Minibinder design against GTP cyclohydrolase 1

Target, GTP cyclohydrolase 1: MSGLQALLSHSGVHSGTSSPVSRTDSPIDIDGLSWPSIGTRARRDETQEQKQARIDKIAGAVRVILENLGEDPDREGLLKTPDRYAKALMFFSKGYEENISDVVNDALFEEDHDEMVIVKDVDVFSLCEHHLVPFTGKISIGYIPNRRVIGLSKLARLAEMFSRRLQVQERMTKQLAMALMELLKPQGVAVVMEARQVLDKEPHNP

Starting minibinder, 71 residues: MKKDDDDDDDDTNITLYMQYGGESFKFNENRGDDDKMRLDVVVNDDDDSDPSKRDRARPFADKFLDILDED

Here is the predicted structure of the unmutated complex.
Amino acid sequence: MSGLQALLSHSGVHSGTSSPVSRTDSPIDIDGLSWPSIGTRARRDETQEQKQARIDKIAGAVRVILENLGEDPDREGLLKTPDRYAKALMFFSKGYEENISDVVNDALFEEDHDEMVIVKDVDVFSLCEHHLVPFTGKISIGYIPNRRVIGLSKLARLAEMFSRRLQVQERMTKQLAMALMELLKPQGVAVVMEARQVLDKEPHNP
Amino acid sequence: MKKDDDDDDDDTNITLYMQYGGESFKFNENRGDDDKMRLDVVVNDDDDSDPSKRDRARPFADKFLDILDED
């Protein structure tokens, strides 16, 4: 069990989507657990009753949105929309409830080779943080090991974890690469993402 | 590839982040005459006056791209 714990407990470097990443903007928090705030960390530990209360609050806000768009939230086609949308938002933001340690779950191994390990064309779906609209794409990951390797399915799950947060494409690409650098200490890592945006091209980072 | 009339077919974004040898790199997409994607190495945010950093990163980037083109 020592490799992941040593990585999480000893690294003092924080990184994010901008250079240099400020401590408040890091995609990986100060203990390396990948939670952007105390509130997102709290979602993991909520009781079922607390989770339902959160969903109900979101659904209430959705109803307010529908009213102010000029719709009738009591018409038959919209009766279930607030609850459905709230549940969908919880699903697409589930990455806030997860951290690197949970996803990896001890699937780190020691291998004595330096050939590139690669996972191609992982489908991802995310919400752009600027307008909360979806973007979708494919992400490919490669690294050259330095004795430590990760199970291939875990690479895809890490990509999924970061994609299930409010995101911008450049940040998500960088976050995944930096998480792998911290986790595996590899000779090198590369992450490429090709994605389509729903809205016009807008600046992701001013 | 044409450049002046085809700007409106760019509805996808490609982002690449790489770290190698302790250095961070961005890559710009570039296509050659044979319609193959090539990446120009751009040193991320910092001193890009040292071409040896780009030269060290190029073989790793090229290997990654070669593997992505394989089935």
């Amino acid at each position: 069990m020592s490799g992941l714990q040593a990585l999480l407990s000893h690294s003092g470097v924080h990184s994010g989507t901008s250079s240099p990443v400020s401590r408040t903007d890091s995609p990986i928090d100060i203990d390396g657990l990948s939670w952007p705030s105390i509130g997102t960390r709290a979602r993991r530990d909520e009781t079922q009753e607390q989770k339902q209360a959160r969903i109900d609050k979101i659904a209430g806000a959705v109803r307010v949105i529908l009213e102010n768009l000029g719709e009738d939230p009591d018409r038959e086609g919209l009766l279930k929309t607030p609850d459905r949308y709230a549940k969908a938002l919880m699903f697409f933001s589930k990455g806030y409830e997860e951290n690197i340690s949970d996803v990896v779950n001890d699937a780190l191994f020691e291998e004595d080779h330096d050939e590139m390990v690669i996972v191609k064309d992982v489908d991802v779906f995310s919400l752009c943080e600027h307008h909360l609209v979806p973007f979708t794409g494919k992400i490919s990951i490669g690294y050259i090991p330095n004795r430590r390797v990760i199970g291939l399915s875990k690479l895809a799950r890490l990509a999924e974890m970061f994609s299930r947060r409010l995101q911008v494409q450049e940040r998500m690409t960088k976050q995944l690469a930096m998480a792998l650098m911290e986790l595996l200490k590899p000779q090198g890592v590369a992450v490429v993402m090709e994605a389509r945006q729903v809205l016009d091209k807008e600046p992701h980072n001013p | 590839m044409k450049k002046d009339d085809d700007d409106d077919d760019d509805d996808t974004n490609i982002t690449l982040y790489m770290q190698y040898g302790g250095e961070s790199f961005k890559f710009n997409e570039n296509r050659g005459d044979d319609d193959k994607m090539r990446l120009d190495v751009v040193v991320n945010d910092d001193d890009d006056s040292d071409p040896s950093k780009r030269d060290r990163a190029r073989p790793f980037a090229d290997k990654f791209l070669d593997i992505l083109d394989e089935d």

Nothing here was measured experimentally; all structures and binding effects were computational predictions.

Trial 1. Y17T/Q19E/L68V changed two residues in the binder's first strand and one in its helix. The starting design had no reliable placement on the target, so the old residues had no assignable partners. The edits were expected to leave affinity about where it was. The variant could not be placed reliably either, leaving no contacts to interpret, and the starting design remained the incumbent.

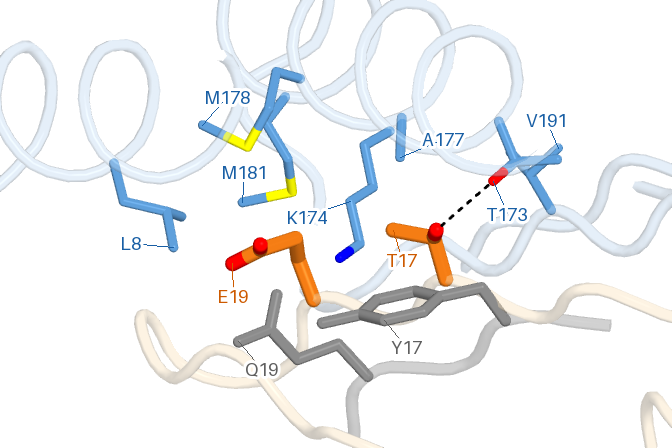
Binder edits Y17T/Q19E, with old side chains in gray, new ones in orange, and target L8, T173, K174, A177, M178, M181 and V191 in blue. Throughout, dashed lines are the polar contacts of just the one model drawn; a bond that most other predictions lack is treated as absent in the text.

Trial 2. Y20N/F60L removed aromatic rings from the binder's first strand and helix, neither with known contacts. In terms of predicted binding, the pair was a step backward from the incumbent and was dropped. The binding geometry was still uncertain, so no contact explained the loss, and neither edit could be singled out.

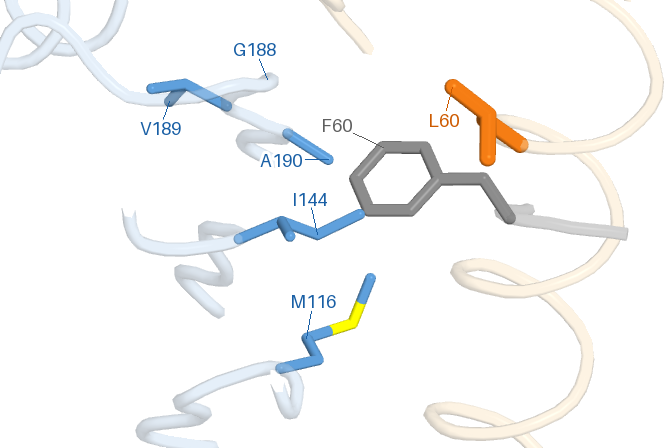
Binder edit F60L with target M116, I144, G188, V189 and A190.

Trial 3. K3D/R38V/L68V altered the binder's N-terminal loop, third strand and helix, again with no established contacts for the old residues. Judged against the incumbent, the variant's modelled hold on the target was firmer, and all three edits were carried forward. A defined complex emerged, in which binder V68 lay against target strand residues S140 and V192, while binder D3 and V38 made no lasting contact. Valine plausibly suited that surface, but L68V had also been present in trial 1 without benefit. The other edits may have contributed through the binder's fold or its reduced positive charge.

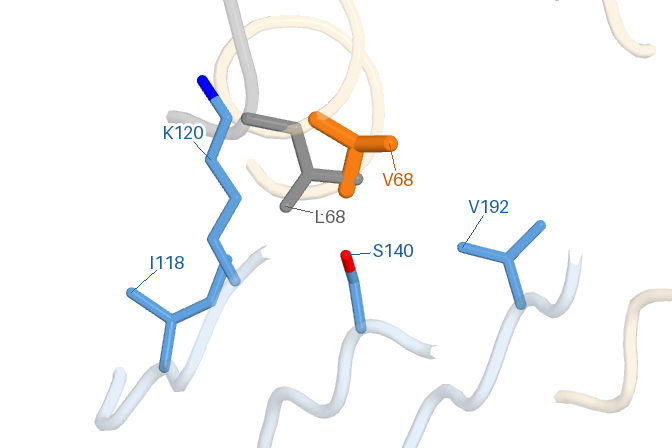
Binder edit L68V with target I118, K120, S140 and V192.

Trial 4. Y17M replaced a first-strand tyrosine that rested on target helix residues T173, K174 and A177 and shared a backbone hydrogen bond with target V191. The variant was predicted to bind less strongly than the incumbent and was set aside. It no longer settled into a dependable position on the target. Methionine is more flexible than tyrosine and lacks its hydroxyl, but there were no new contacts to show whether either difference mattered.

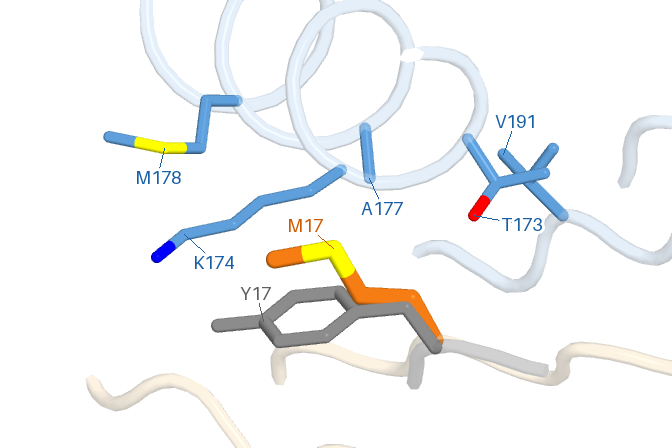
Binder edit Y17M with target T173, K174, A177, M178 and V191.

Trial 5. T12Y/I67K changed a first-strand threonine that touched target E194, and a helix isoleucine that touched target I118 and hydrogen-bonded through its backbone to target K120. The pair was expected to raise affinity, and the variant became the incumbent. Binder Y12 stretched across target E194, A195 and R196, while binder K67 kept the isoleucine's contacts and added target M116. Elsewhere, binder F64 gained packing with target V191, and binder N13 lost its packing with target Q169. Both the broad ring and lysine's long hydrocarbon stem probably covered more surface, though their contributions were not separated.

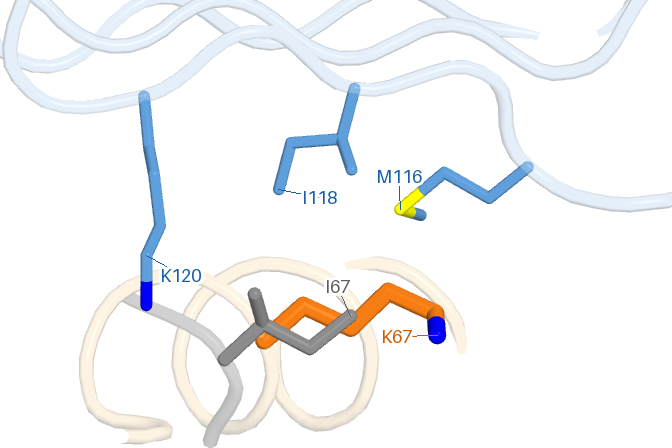
Binder edit I67K with target M116, I118 and K120.

Trial 6. Q19I replaced a first-strand glutamine that lay against target M181 and paired its backbone with target V189. For computed binding, this was an improvement over the incumbent, and it was kept. The isoleucine preserved the backbone bond and nestled among target A177, M178, M181 and V189. As the only edit, it accounted for the gain. The likely reason was that a nonpolar, strand-favoring side chain matched this hydrophobic patch between helix and strand better than a polar amide did.

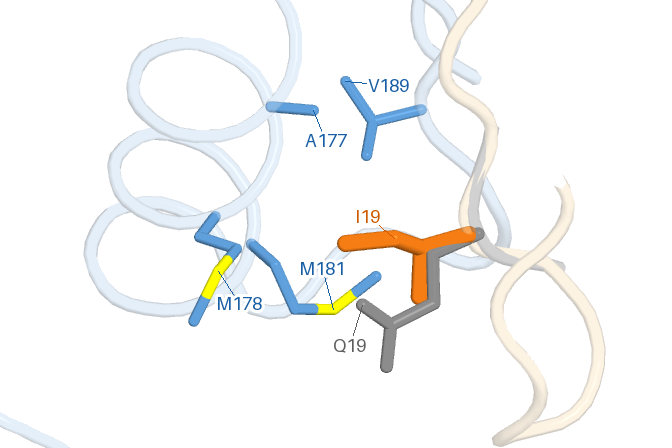
Binder edit Q19I with target A177, M178, M181 and V189.

Trial 7. D10G/Y17P/V68A involved a loop aspartate that grazed target R196, the strand tyrosine that contacted target T173, K174, A177 and V191, and the helix valine on target S140 and V192. Against the incumbent, the variant's predicted hold was far looser, and it was discarded. The binder adopted a different pose, with G10 and P17 making no persistent contact and A68 only brushing target I118, K120 and S140. Proline lacks an amide hydrogen and fits poorly within strands, so it may have broken the pairing with target V191. The flexible glycine and smaller alanine could also have contributed.

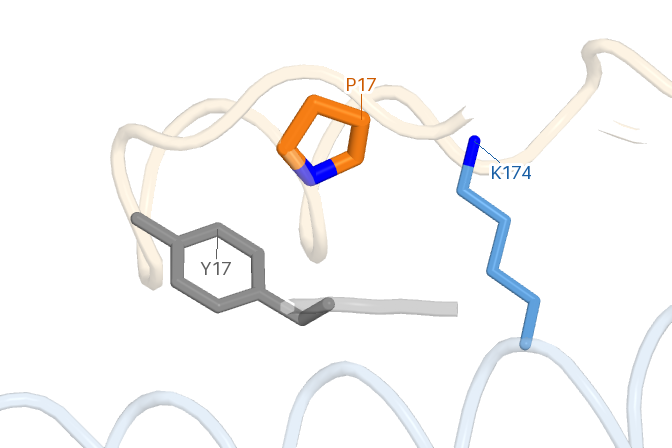
Binder edit Y17P with target K174, the earlier binder superposed on the variant's pose.

Trial 8. Y20K put a positive charge in place of a first-strand tyrosine that leaned on target Q187. In the model, the variant seemed to bind far less strongly than the incumbent, so the tyrosine stayed. No trustworthy placement remained. The contact with target Q187 hardly explained so large a loss; the ring may also have supported the binder's own structure. That would fit trial 2, which removed it alongside another edit.

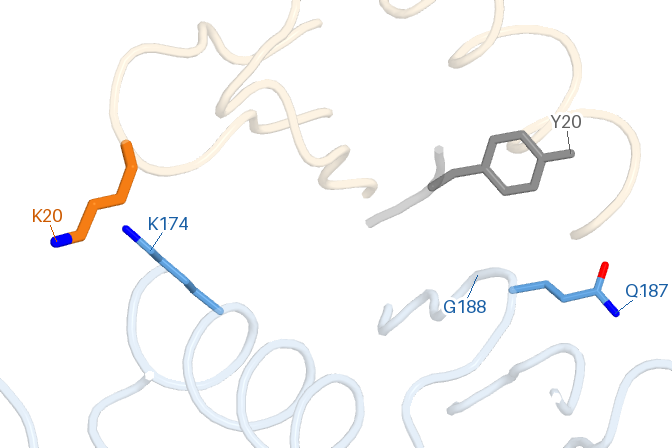
Binder edit Y20K with target K174, Q187 and G188, the variant superposed on the earlier design's pose.

Trial 9. Y17S shortened the strand residue that covered target T173, K174 and A177 and paired with target V191. The edit was expected to lower affinity and was not adopted. Serine retained the backbone pairing, touched target T173, and hydrogen-bonded to both that residue and the backbone of target K174. However, packing with target K174 and A177 disappeared, as did a hydrogen bond from binder T15 to target T173. Those losses apparently outweighed the new bonds.

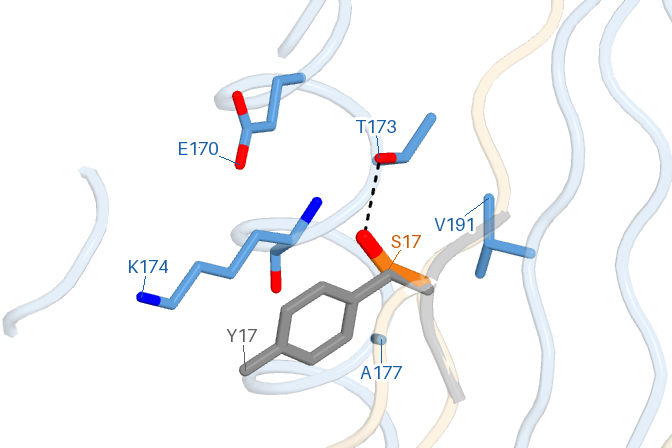
Binder edit Y17S with target E170, T173, K174, A177 and V191.

Trial 10. N13T/K26T/E29L spanned the binder's first two strands. The backbone of binder N13 had bonded to target Q169 and A195, binder K26 had formed a salt bridge with target E170, and binder E29 had no regular partner. In predicted binding, the set was an advance on the incumbent and was carried forward. Binder T13 kept both backbone bonds, while T26 and L29 only skimmed target E170 and V192, respectively. Binder R31 gained a salt bridge with target E194, and binder T15 lost its hydrogen bond to target T173. The new bridge and threonine's preference for strands may have more than offset the lost interactions, but no edit was isolated.

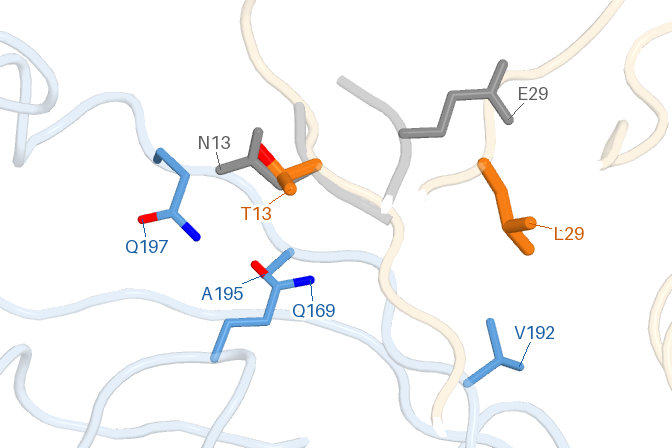
Binder edits N13T/E29L with target Q169, V192, A195 and Q197.

Trial 11. Y17E introduced an acid where the tyrosine still lay on target T173, K174 and A177. Judged against the incumbent, the modelled hold was neither firmer nor looser, and the incumbent stood. Glutamate kept the packing with target T173 and K174 and the backbone bond to target V191, but sat near the like charge of target E170. Binder D11 also lost its backbone bond to target Q197. The positive charge of target K174 may have compensated, although no salt bridge appeared.

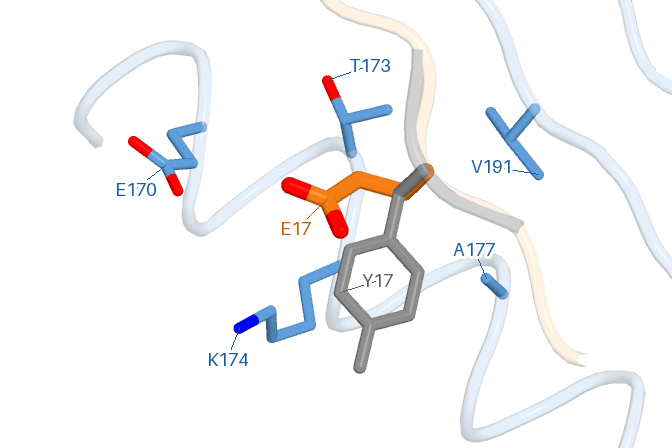
Binder edit Y17E with target E170, T173, K174, A177 and V191.

Trial 12. L16I/F60T/V68I changed a strand leucine on target V192, a helix phenylalanine set among target M116, I144, G188, V189 and A190, and a helix valine on target S140. The variant was computed to bind far less strongly than the incumbent and was rejected. Its position on the target became uncertain. Exchanging a large ring for a small polar residue that is poorly suited to helices was a plausible cause, though the two isoleucine edits could not be cleared.

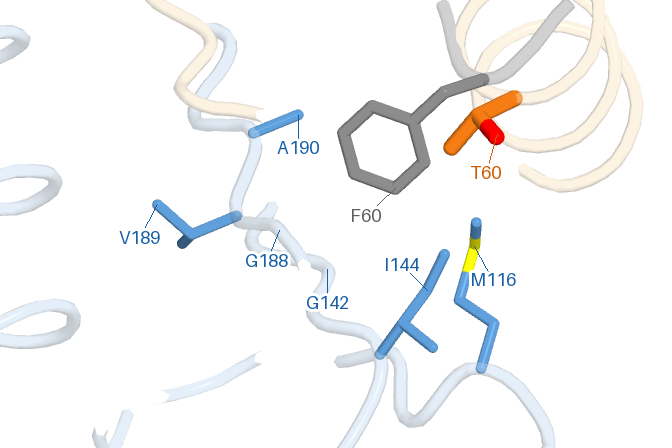
Binder edit F60T with target M116, G142, I144, G188, V189 and A190.

Trial 13. D11M/R31H/F60I replaced a loop aspartate whose backbone paired with target Q197, the second-strand arginine bridged to target E194, and the same helix phenylalanine. Together the edits were expected to reduce affinity, and none was kept. Binder M11 made only glancing contact with target A195, R196 and Q197, and binder H31 offered target E194 packing and a hydrogen bond in place of the salt bridge. Binder I60 scarcely reached target I144, and binder K63 came away from target M116. The loss may have been shared among the sites, although every variant that removed binder F60 had fared worse in the predictions.

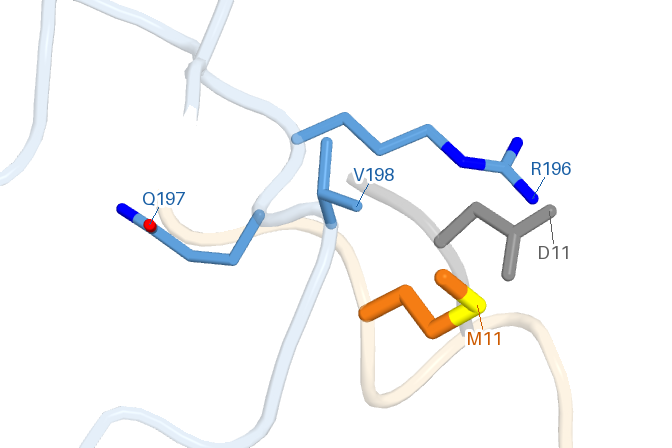
Binder edit D11M with target R196, Q197 and V198.

Trial 14. Y17S was tried again, now in a binder carrying N13T/K26T/E29L, with the tyrosine still against target T173, K174 and A177. In terms of predicted binding, it was an improvement over the incumbent and was adopted. Serine hydrogen-bonded to target T173, touched target T173 and K174, and stayed paired with target V191. Binder T15 gained packing with target T173, and binder T26 with target K174. The hydrogen bond from binder T15 that was sacrificed in trial 9 was already absent here. The reversal therefore probably reflected the changed neighbors, which could close in around a small side chain.

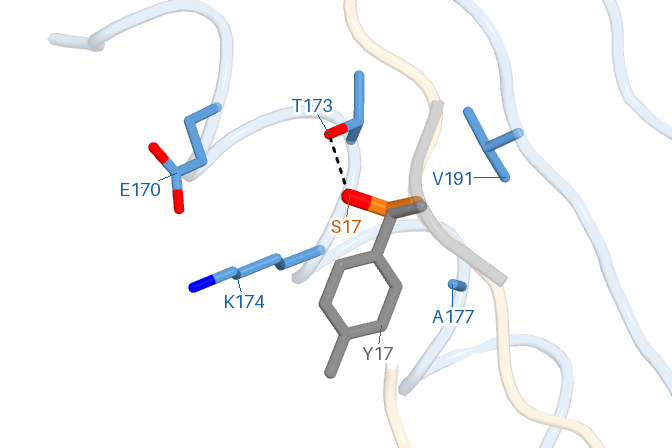
Binder edit Y17S with target E170, T173, K174, A177 and V191.

Trial 15. I14R/V43L changed a first-strand isoleucine lying against target E194 and a loop valine with no consistent target contact. Compared with the incumbent, the variant's computed hold was looser, and it was dropped. Binder R14 touched target V192 and E194 and formed a salt bridge with the latter, while binder L43 remained unengaged. These added contacts did not explain the decline. Losing a β-branched residue may have made the strand less stable.

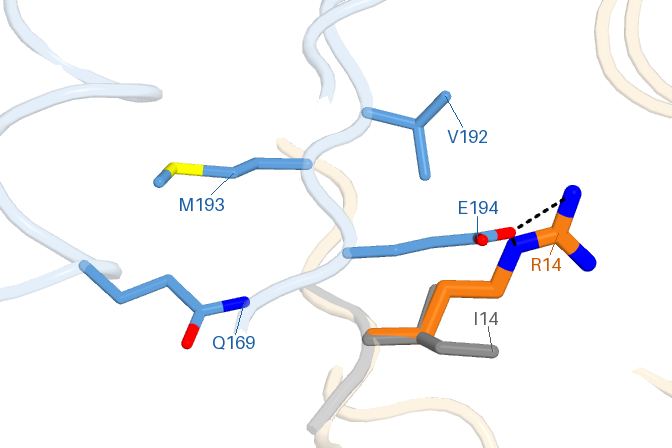
Binder edit I14R with target Q169, V192, M193 and E194.

Trial 16. I14R/D40K replaced the same isoleucine beside target E194, along with a loop aspartate that had no stable target partner. The prediction suggested weaker binding than the incumbent's, so neither edit was retained. Binder R14 again touched target V192 and bridged to target E194, but binder R31 lost its own bridge to that glutamate. Binder K40 found no partner. The two arginines may have competed for one acid.

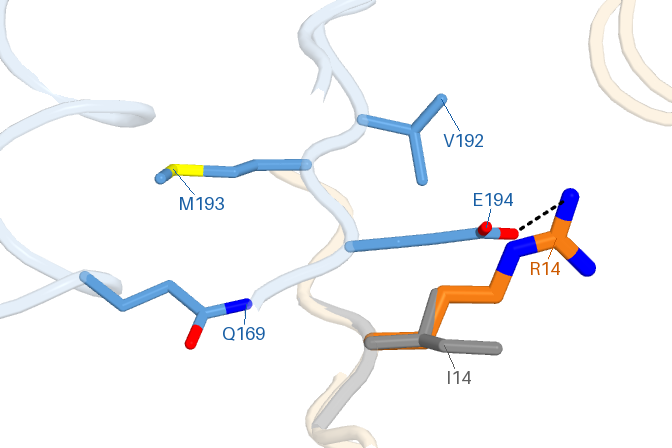
Binder edit I14R with target Q169, V192, M193 and E194.

Trial 17. D7V/I14R/P51D combined replacement of the isoleucine on target E194 with edits to a loop and a helix residue, neither in sustained contact with the target. The set was expected to lower affinity, and the incumbent was unchanged. The pose shifted: binder R14 lay on target V192 and E194 without a salt bridge, and binder Y12 gained a hydrogen bond to target E194. Binder V7 and D51 stayed unengaged. I14R was never tested alone, but three losses with different companions made it the likeliest cause.

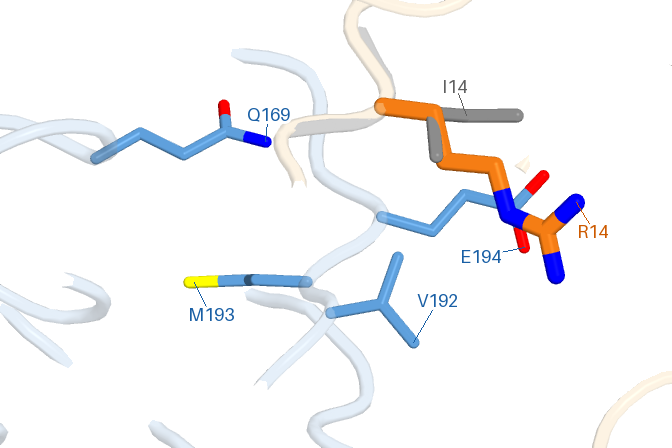
Binder edit I14R with target Q169, V192, M193 and E194.

The best design overall came from trial 14 and carried K3D/T12Y/N13T/Y17S/Q19I/K26T/E29L/R38V/I67K/L68V. It was predicted to bind far better than the start, with a confidently modelled interface.

Final design: MKDDDDDDDDDYTITLSMIYGGESFTFNLNRGDDDKMVLDVVVNDDDDSDPSKRDRARPFADKFLDKVDED

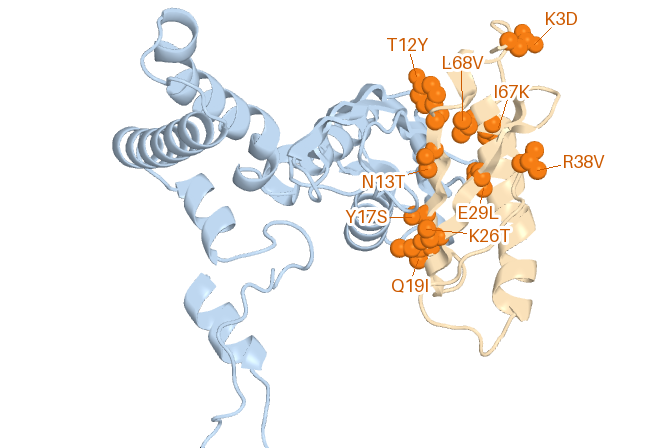
The whole final complex, with the target in pale blue, the binder in pale orange, and side chains that differ from the start as orange spheres.

The predictions favored a binder that paired a strand with the target's own, through backbone hydrogen bonds from binder D11, T13, T15, S17 and I19 to target Q197, A195, M193, V191 and V189, respectively. On the side facing the target helix, they favored a branched hydrophobic residue at binder position 19 for target A177, M178 and M181. Small hydroxyl residues at binder positions 15 and 17 bonded to target Q169 and T173, although serine at 17 helped only after N13T/K26T/E29L. On the other side, binder Y12, I14, L16 and M18 laid aromatic and nonpolar surface over target R196, E194, V192 and A190.

The binder's helix supplied the other main contact surface. Its aromatic F60 and F64 covered the largely nonpolar patch around target M116, I118, I144 and A190, supported by binder K63 and K67 on target M116 and a compact V68 on target S140 and V192. Salt bridges joined binder D11, R31 and D45 to target R196, E194 and K174, respectively.

The predictions disfavored methionine at binder position 17 and, strongly, lysine in place of binder Y20. With less certainty, because the edits came in groups, they also disfavored proline in the pairing strand, smaller replacements for binder F60, and arginine at binder position 14, even when it added a salt bridge.